The target was a bacterial transcriptional regulator of the TetR family.

Target sequence: MGLREEKKAKTKKRISDLATGLFIEKGFANVTVAEIAQKAEVSVPTLFNYFPTKESFVFDEETERERGFLDAVLNRKKGTSILDALLDHGLKSSAFKPEYLNNSGSFRELVQSTPELSAYERQLSMRYEKSLADVLQKEASKKLQRAQAEAIARFLLDAFYRAIDSSNPKATLVSLFKLIKEGWDE

Starting nanobody, numbered sequentially: QWQLVESGGGLVQAGGSLRLSCTASGFTLSDAYVGWYRQTAGNEREWVAFIFDETNTDYADSVKGRFTISRDNAKNTVYLQMNSLKPEDTAVYYCAALVFLGGPFKQFKLYWGQGTPVTVSS

Predicted starting complex, target first:
């Protein structure tokens, strides 16, 4: 990452953290984009270069997350299966660091208690499922019907959420990937 | 491990001043979104002020012009200077620090202090 991209990423994170803090403190509806712009000491147009909507302030890594799992599939080493590439990508995620595991509930509570954020998160989930399904259909050695690709994508994306919330995140992720790899038949 | 400790509370006459301190160990407050809250008996906790970096401060309407929040990064401390105190300001004052960890789910940690009582007599 070049110096310009590093400064841009730091600025984006600072603005996202400021906005999210205001949302937690005052409530989502009670904070305006103009207030965020004023407090961040940037223009409103500059904010929209980083964050296309008010909801997107809270999901500041949404594009990076999507690119990450898509690239894990597309750029996998020769001979590596799609499942193994996605599992390796997931196990390396910063989300499994100890400092993150006890705090996801507070973020979850903000999103679940805020209808606009819940709706935005559902739209993100559908976008990720669609883009992963597209890549699965392109990259799978056996032809996948669209419904099969979407179901696999949904299961894999949900496995990350379930693993993060579990008492043993890495072991749970491995177990869920093993389930889909082997297939369930009782 | 970590601590967040308030100090500076006490008994003061109406019209007087107090300075509350909130000092962290085990983590850096300069990276935190820090707020002051207060609670009277039988009531919910009320937001008073916050600071995020050196230029982002805000205050509840009831304390604007009388209270000033500031930080001293060398001491890892945030202050609440309370001037022109009124009996209505009597409460237990709490410091809270919100530290954003980043990551794919925008993780954060919330730290609370133990509280420091303030009594303003008429």
């Amino acid at each position: 990452m070049g110096l310009r991209e590093e400064k841009k990423a730091k600025t984006k994170k600072r603005i996202s953290d400021l906005a999210t803090g205001l949302f937690i403190e005052k409530g989502f509806a009670n904070v305006t984009v103009a207030e965020i712009a004023q407090k961040a000491e940037v223009s409103v147009p500059t904010l929209f270069n980083y964050f296309p909507t008010k909801e997107s302030f809270v999901f500041d890594e949404e594009t990076e997350r999507e690119r990450g799992f898509l690239d894990a599939v597309l750029n996998r080493k020769k001979g590596t299966s799609i499942l193994d590439a996605l599992l390796d990508h997931g196990l390396k995620s910063s989300a499994f660091k100890p400092e993150y595991l006890n705090n996801s509930g507070s973020f979850r509570e903000l999103v679940q208690s805020t209808p606009e954020l819940s709706a935005y998160e559902r739209q993100l989930s559908m976008r990720y499922e669609k883009s992963l399904a597209d890549v699965l259909q392109k990259e799978a050695s056996k032809k996948l019907q669209r419904a099969q690709a979407e179901a696999i994508a949904r299961f894999l994306l949900d496995a990350f959420y379930r693993a993060i919330d579990s008492s043993n995140p890495k072991a749970t992720l491995v177990s869920l990937f093993k389930l889909i790899k082997e297939g369930w038949d009782e | 491990q970590w601590q967040l400790v308030e100090s500076g509370g006490g008994l003061v006459q109406a019209g007087g001043s107090l300075r509350l301190s909130c000092t962290a160990s085990g983590f850096t407050l300069s990276d935190a979104y820090v707020g002051w809250y207060r609670q009277t008996a039988g009531n919910e906790r009320e937001w008073v002020a916050f600071i995020f970096d050196e230029t982002n401060t805000d205050y509840a309407d009831s304390v604007k012009g009388r209270f000033t929040i500031s930080r001293d990064n060398a001491k890892n401390t945030v202050y609440l200077q309370m001037n022109s105190l009124k009996p209505e300001d009597t409460a237990v004052y709490y410091c809270a620090a919100l530290v954003f960890l980043g990551g794919p789910f925008k993780q954060f940690k919330l730290y609370w202090g133990q509280g420091t009582p303030v009594t303003v007599s008429s």

Nothing was measured in a lab; every structure and outcome was predicted by computer.

## Position 101

The first variant changed L to A at position 101, in the binder's CDR3 loop. Leucine lay against target Y100 and hydrogen-bonded to it through the backbone. Computed binding was about the same, and the starting design remained the running best. Alanine still touched Y100 without the hydrogen bond, suggesting that neither that bond nor the longer side chain was essential.

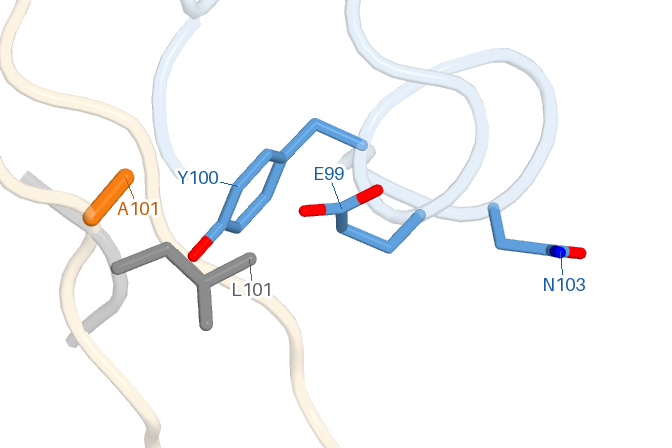
L to A at position 101, with the old side chain gray, the new one orange, and target E99, Y100 and N103 blue. The close-ups each come from a single predicted structure, whose polar contacts are dashed; some don't hold up in repeat predictions, and the text doesn't count them.

## Position 33

In CDR1, Y to N at position 33 replaced a ring resting on target G21. Computed binding went down. The variant could not be placed reliably, so its contacts were unknown. Glycine leaves an open patch on a helix, which tyrosine probably covered better than the small, polar asparagine could.

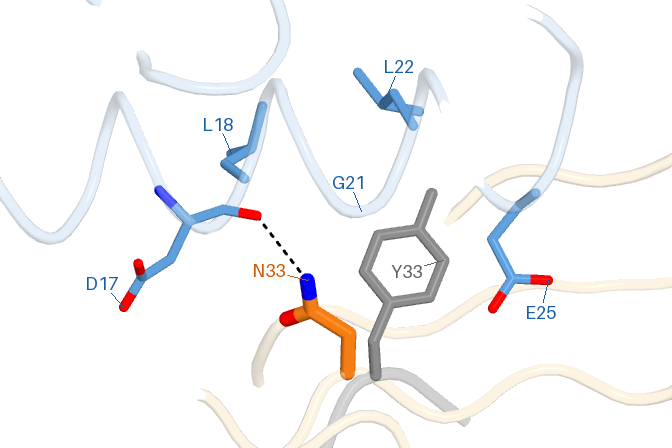
Y to N at position 33, with target G21, L22 and E25.

## Position 100, asparagine

The substitution F to N at position 100 removed a CDR3 ring lying across target D17, T20 and G21. Computed binding fell, and no dependable arrangement of the complex emerged. Asparagine likely lacked the broad nonpolar face needed to cover this stretch of helix.

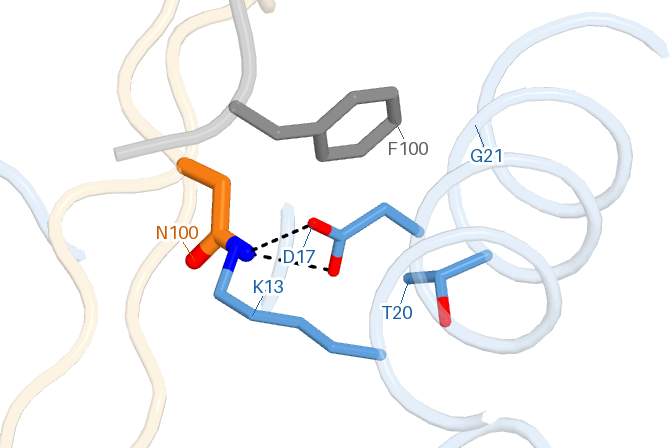
F to N at position 100, with target D17, T20 and G21.

## Position 100, lysine

With F to K at position 100, a positive charge replaced the same ring over target D17, T20 and G21. This also lowered computed binding and left the binder's placement uncertain. Lysine might have paired with D17, but both results here pointed to a need for hydrophobic coverage.

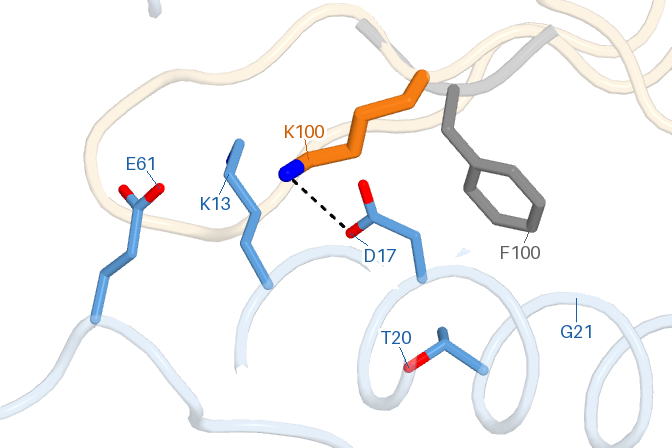
F to K at position 100, with target K13, D17, T20 and G21.

## Position 102, alanine

Changing G to A at position 102 added a methyl group where the binder only grazed target K13, E61 and Y100. Computed binding held steady, and the substitution was not kept. Alanine brushed target K13 and S94, while binder G103 lost its backbone hydrogen bond to target E61, apparently at little cost.

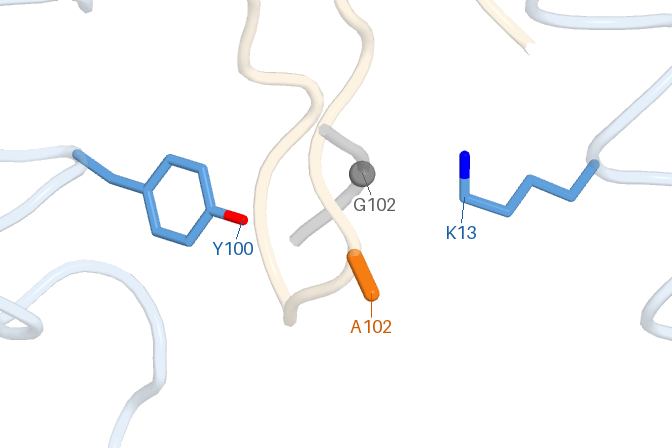
G to A at position 102, with target K13 and Y100.

## Position 56

In CDR2, N to T at position 56 replaced a residue that touched target L18 and K39 and hydrogen-bonded to the K39 backbone. Computed binding went up sharply, making this variant the running best.

Threonine stayed against L18 and K39 but gave up the hydrogen bond. Nearby, binder F52 gained packing with target R14, and binder D58 with target K39. The compact, branched side chain may have let CDR2 settle more snugly against the helices.

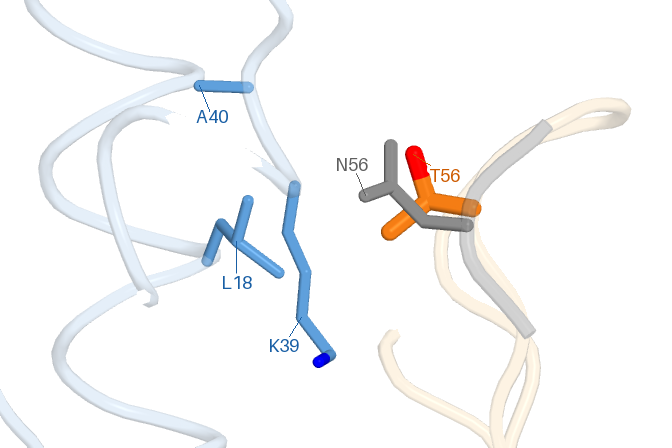
N to T at position 56, with target L18, K39 and A40.

## Position 102, proline

The substitution G to P at position 102 constrained the backbone where glycine had been skimming target E61 and Y100. There was no clear change in computed binding, so glycine stayed. The proline backbone hydrogen-bonded to target S94 and Y100, while binder L101 lost its bond to Y100. Together with the alanine result, this suggested a tolerant position.

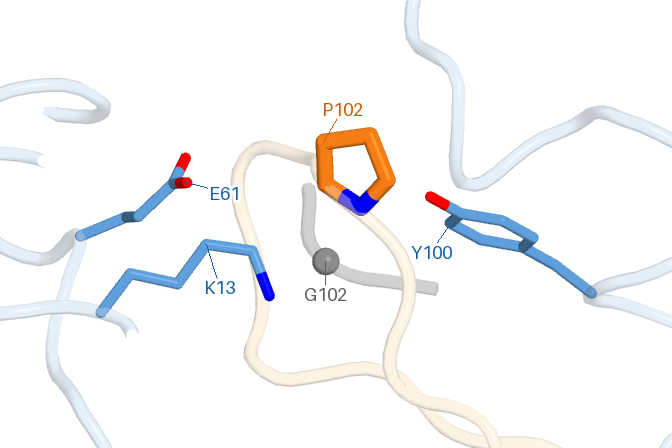
G to P at position 102, with target K13, E61 and Y100.

## Position 106, arginine

Next came K to R at position 106. Lysine formed salt bridges with target D17 and D60, hydrogen-bonded to S16, and fitted against S16, T20, V58 and F107. Computed binding went down.

Arginine kept the D17 bridge and F107 contact and hydrogen-bonded to S16 and T20, but it lost D60 and V58. Positive charge alone seemed insufficient: lysine's slim chain and compact tip probably suited this site better than arginine's broad, flat end.

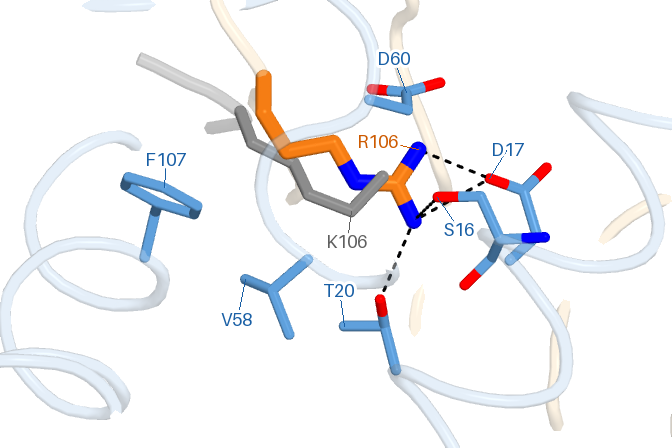
K to R at position 106, with target S16, D17, T20, V58, D60 and F107.

## Position 107

The substitution Q to Y at position 107 put a ring where glutamine met target A95, Y100 and S104. Computed binding rose, and tyrosine joined T56 in the running best. It retained target Y100 and S104 and exchanged A95 for target F107, while binder Y33 gained contact with target L22. Packing among the target's aromatic side chains was the likely benefit.

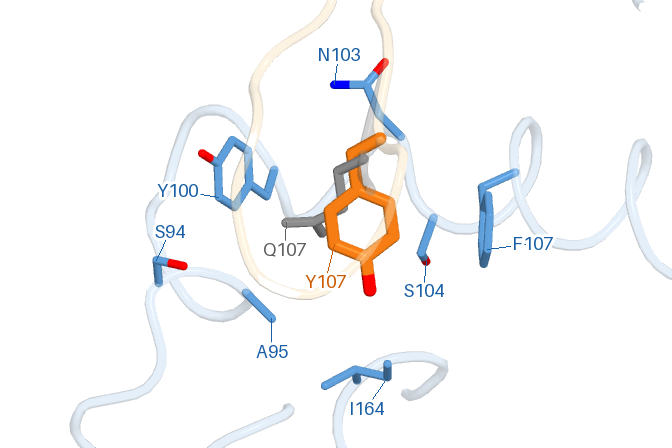
Q to Y at position 107, with target A95, Y100, S104 and F107.

## Position 106, glutamate

Changing K to E at position 106 reversed the charge that paired with target D17 and D60. Computed binding dropped steeply, and the prediction gave no trustworthy placement. A carboxylate would presumably both forfeit the salt bridges and repel those aspartates.

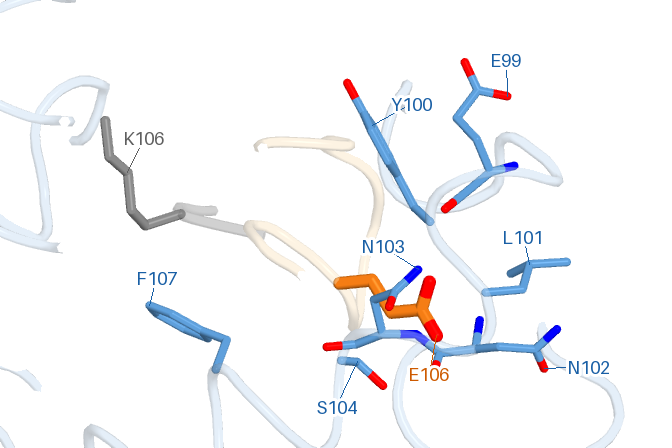
K to E at position 106, with the variant overlaid on the earlier design's pose and target Y100, N103, S104 and F107 drawn.

## Position 109

With K to L at position 109, a hydrophobic side chain replaced a charged one beside target N103. Computed binding stayed roughly level, and lysine was retained. Leucine also touched N103, so that contact did not appear to depend on charge. Elsewhere, binder P104 lost contact with target A95.

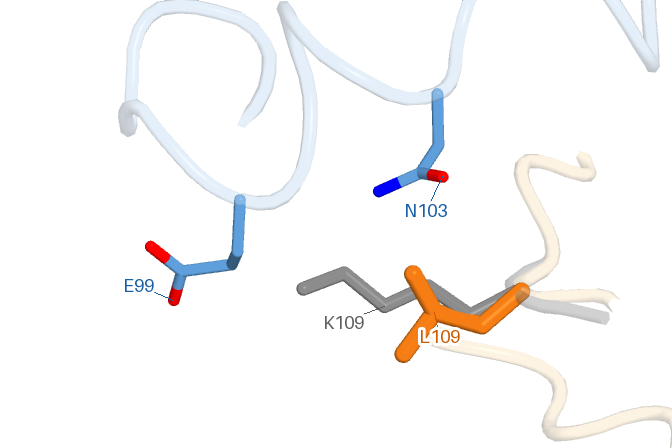
K to L at position 109, with target E99 and N103.

## Position 52

The substitution F to I at position 52 removed a CDR2 ring spanning target R14, D17 and L18. A large fall in computed binding followed. Isoleucine reached only L18. Binder Y33 traded target L22 for D17 and L18, and framework residues Y37 and W47 stopped packing against target E25. The ring probably helped seat this whole face of the nanobody.

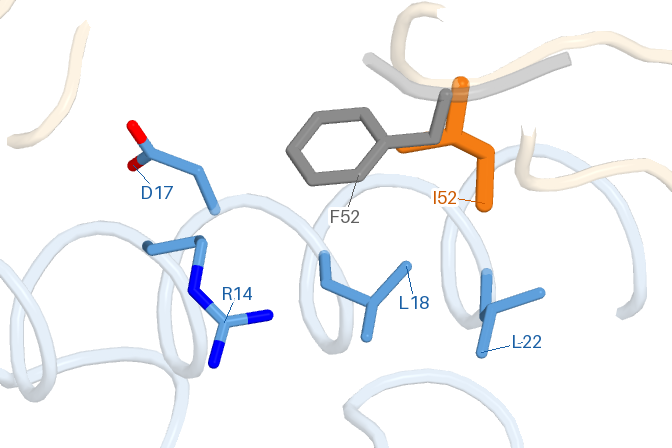
F to I at position 52, with target R14, D17, L18 and L22.

## Position 105

In CDR3, F to I at position 105 replaced a ring nestled among target R65, A95, F107, F160, Y161 and I164. Computed binding went far down. Of those partners, isoleucine kept only F160 and Y161, and the binder shifted on the target. This largely hydrophobic pocket seemed to need the size or flat shape of the ring.

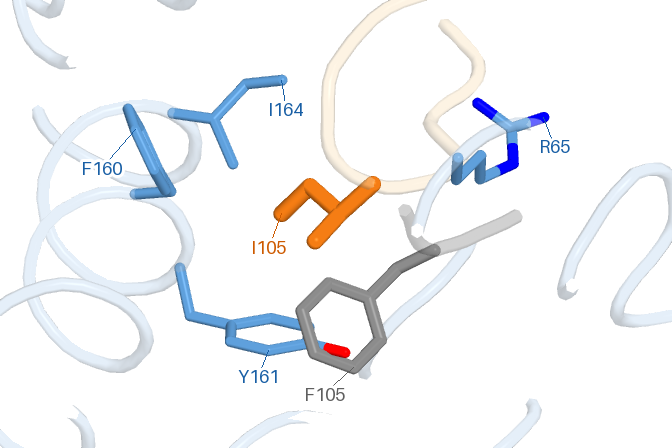
F to I at position 105, with the old binder overlaid on the new pose beside target R65, F160, Y161 and I164.

## Position 104

The substitution P to L at position 104 altered a residue lying against target R65, S94 and A95. It sent computed binding sharply down. Leucine touched target F160 instead, binder F105 lost target A95, and binder L101 lost its backbone bond to target Y100. New contacts formed elsewhere, but proline's rigidity had probably held CDR3 in a better-fitting shape.

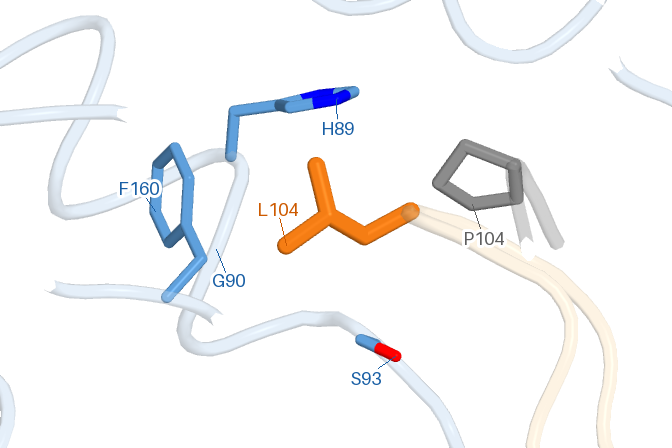
P to L at position 104, with the old binder overlaid on the new pose beside target H89, G90, S93 and F160.

## Position 50

Changing F to H at position 50 introduced a polar ring where phenylalanine touched target L18, L22 and K39. Computed binding went up, and this variant became the running best.

Histidine instead packed against target E25 and hydrogen-bonded to it. Binder Y33 and W47 also gained hydrogen bonds to E25, while binder Y37 lost its bond and packing there. The rearranged donors likely accommodated the carboxylate better.

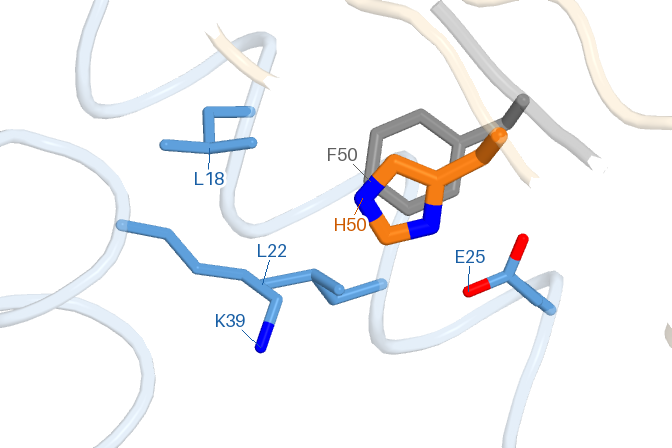
F to H at position 50, with target L18, L22, E25 and K39.

## What the predictions favored

The best design combined N to T at position 56, Q to Y at position 107 and F to H at position 50. Its computed binding was far above the start's, and its interface was confidently predicted.

Final sequence: QWQLVESGGGLVQAGGSLRLSCTASGFTLSDAYVGWYRQTAGNEREWVAHIFDETTTDYADSVKGRFTISRDNAKNTVYLQMNSLKPEDTAVYYCAALVFLGGPFKYFKLYWGQGTPVTVSS

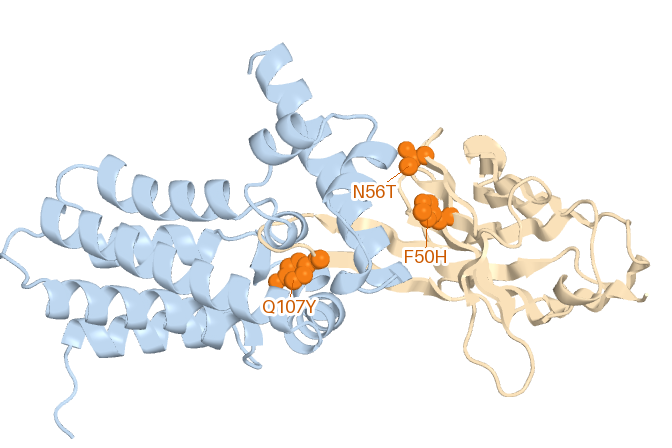
The final complex, with the target pale blue, the binder pale orange and the side chains differing from the start as orange spheres.

In CDR3, the predictions favored lysine at 106 between target D17 and D60, proline at 104, phenylalanine at 105 in the hydrophobic pocket, and tyrosine at 107 against target Y100 and F107. Along the target helix from R14 to E25, they favored the binder's broad rings Y33, F52 and F100, a compact T56, and H50 joining Y33 and W47 in hydrogen bonds to E25.

Binder positions 101, 102 and 109 tolerated the substitutions tried, without clear gain. The predictions argued against replacing the rings at 33, 52, 100 or 105 with nonaromatic side chains, exchanging P104 for leucine, or altering the charge or shape of K106.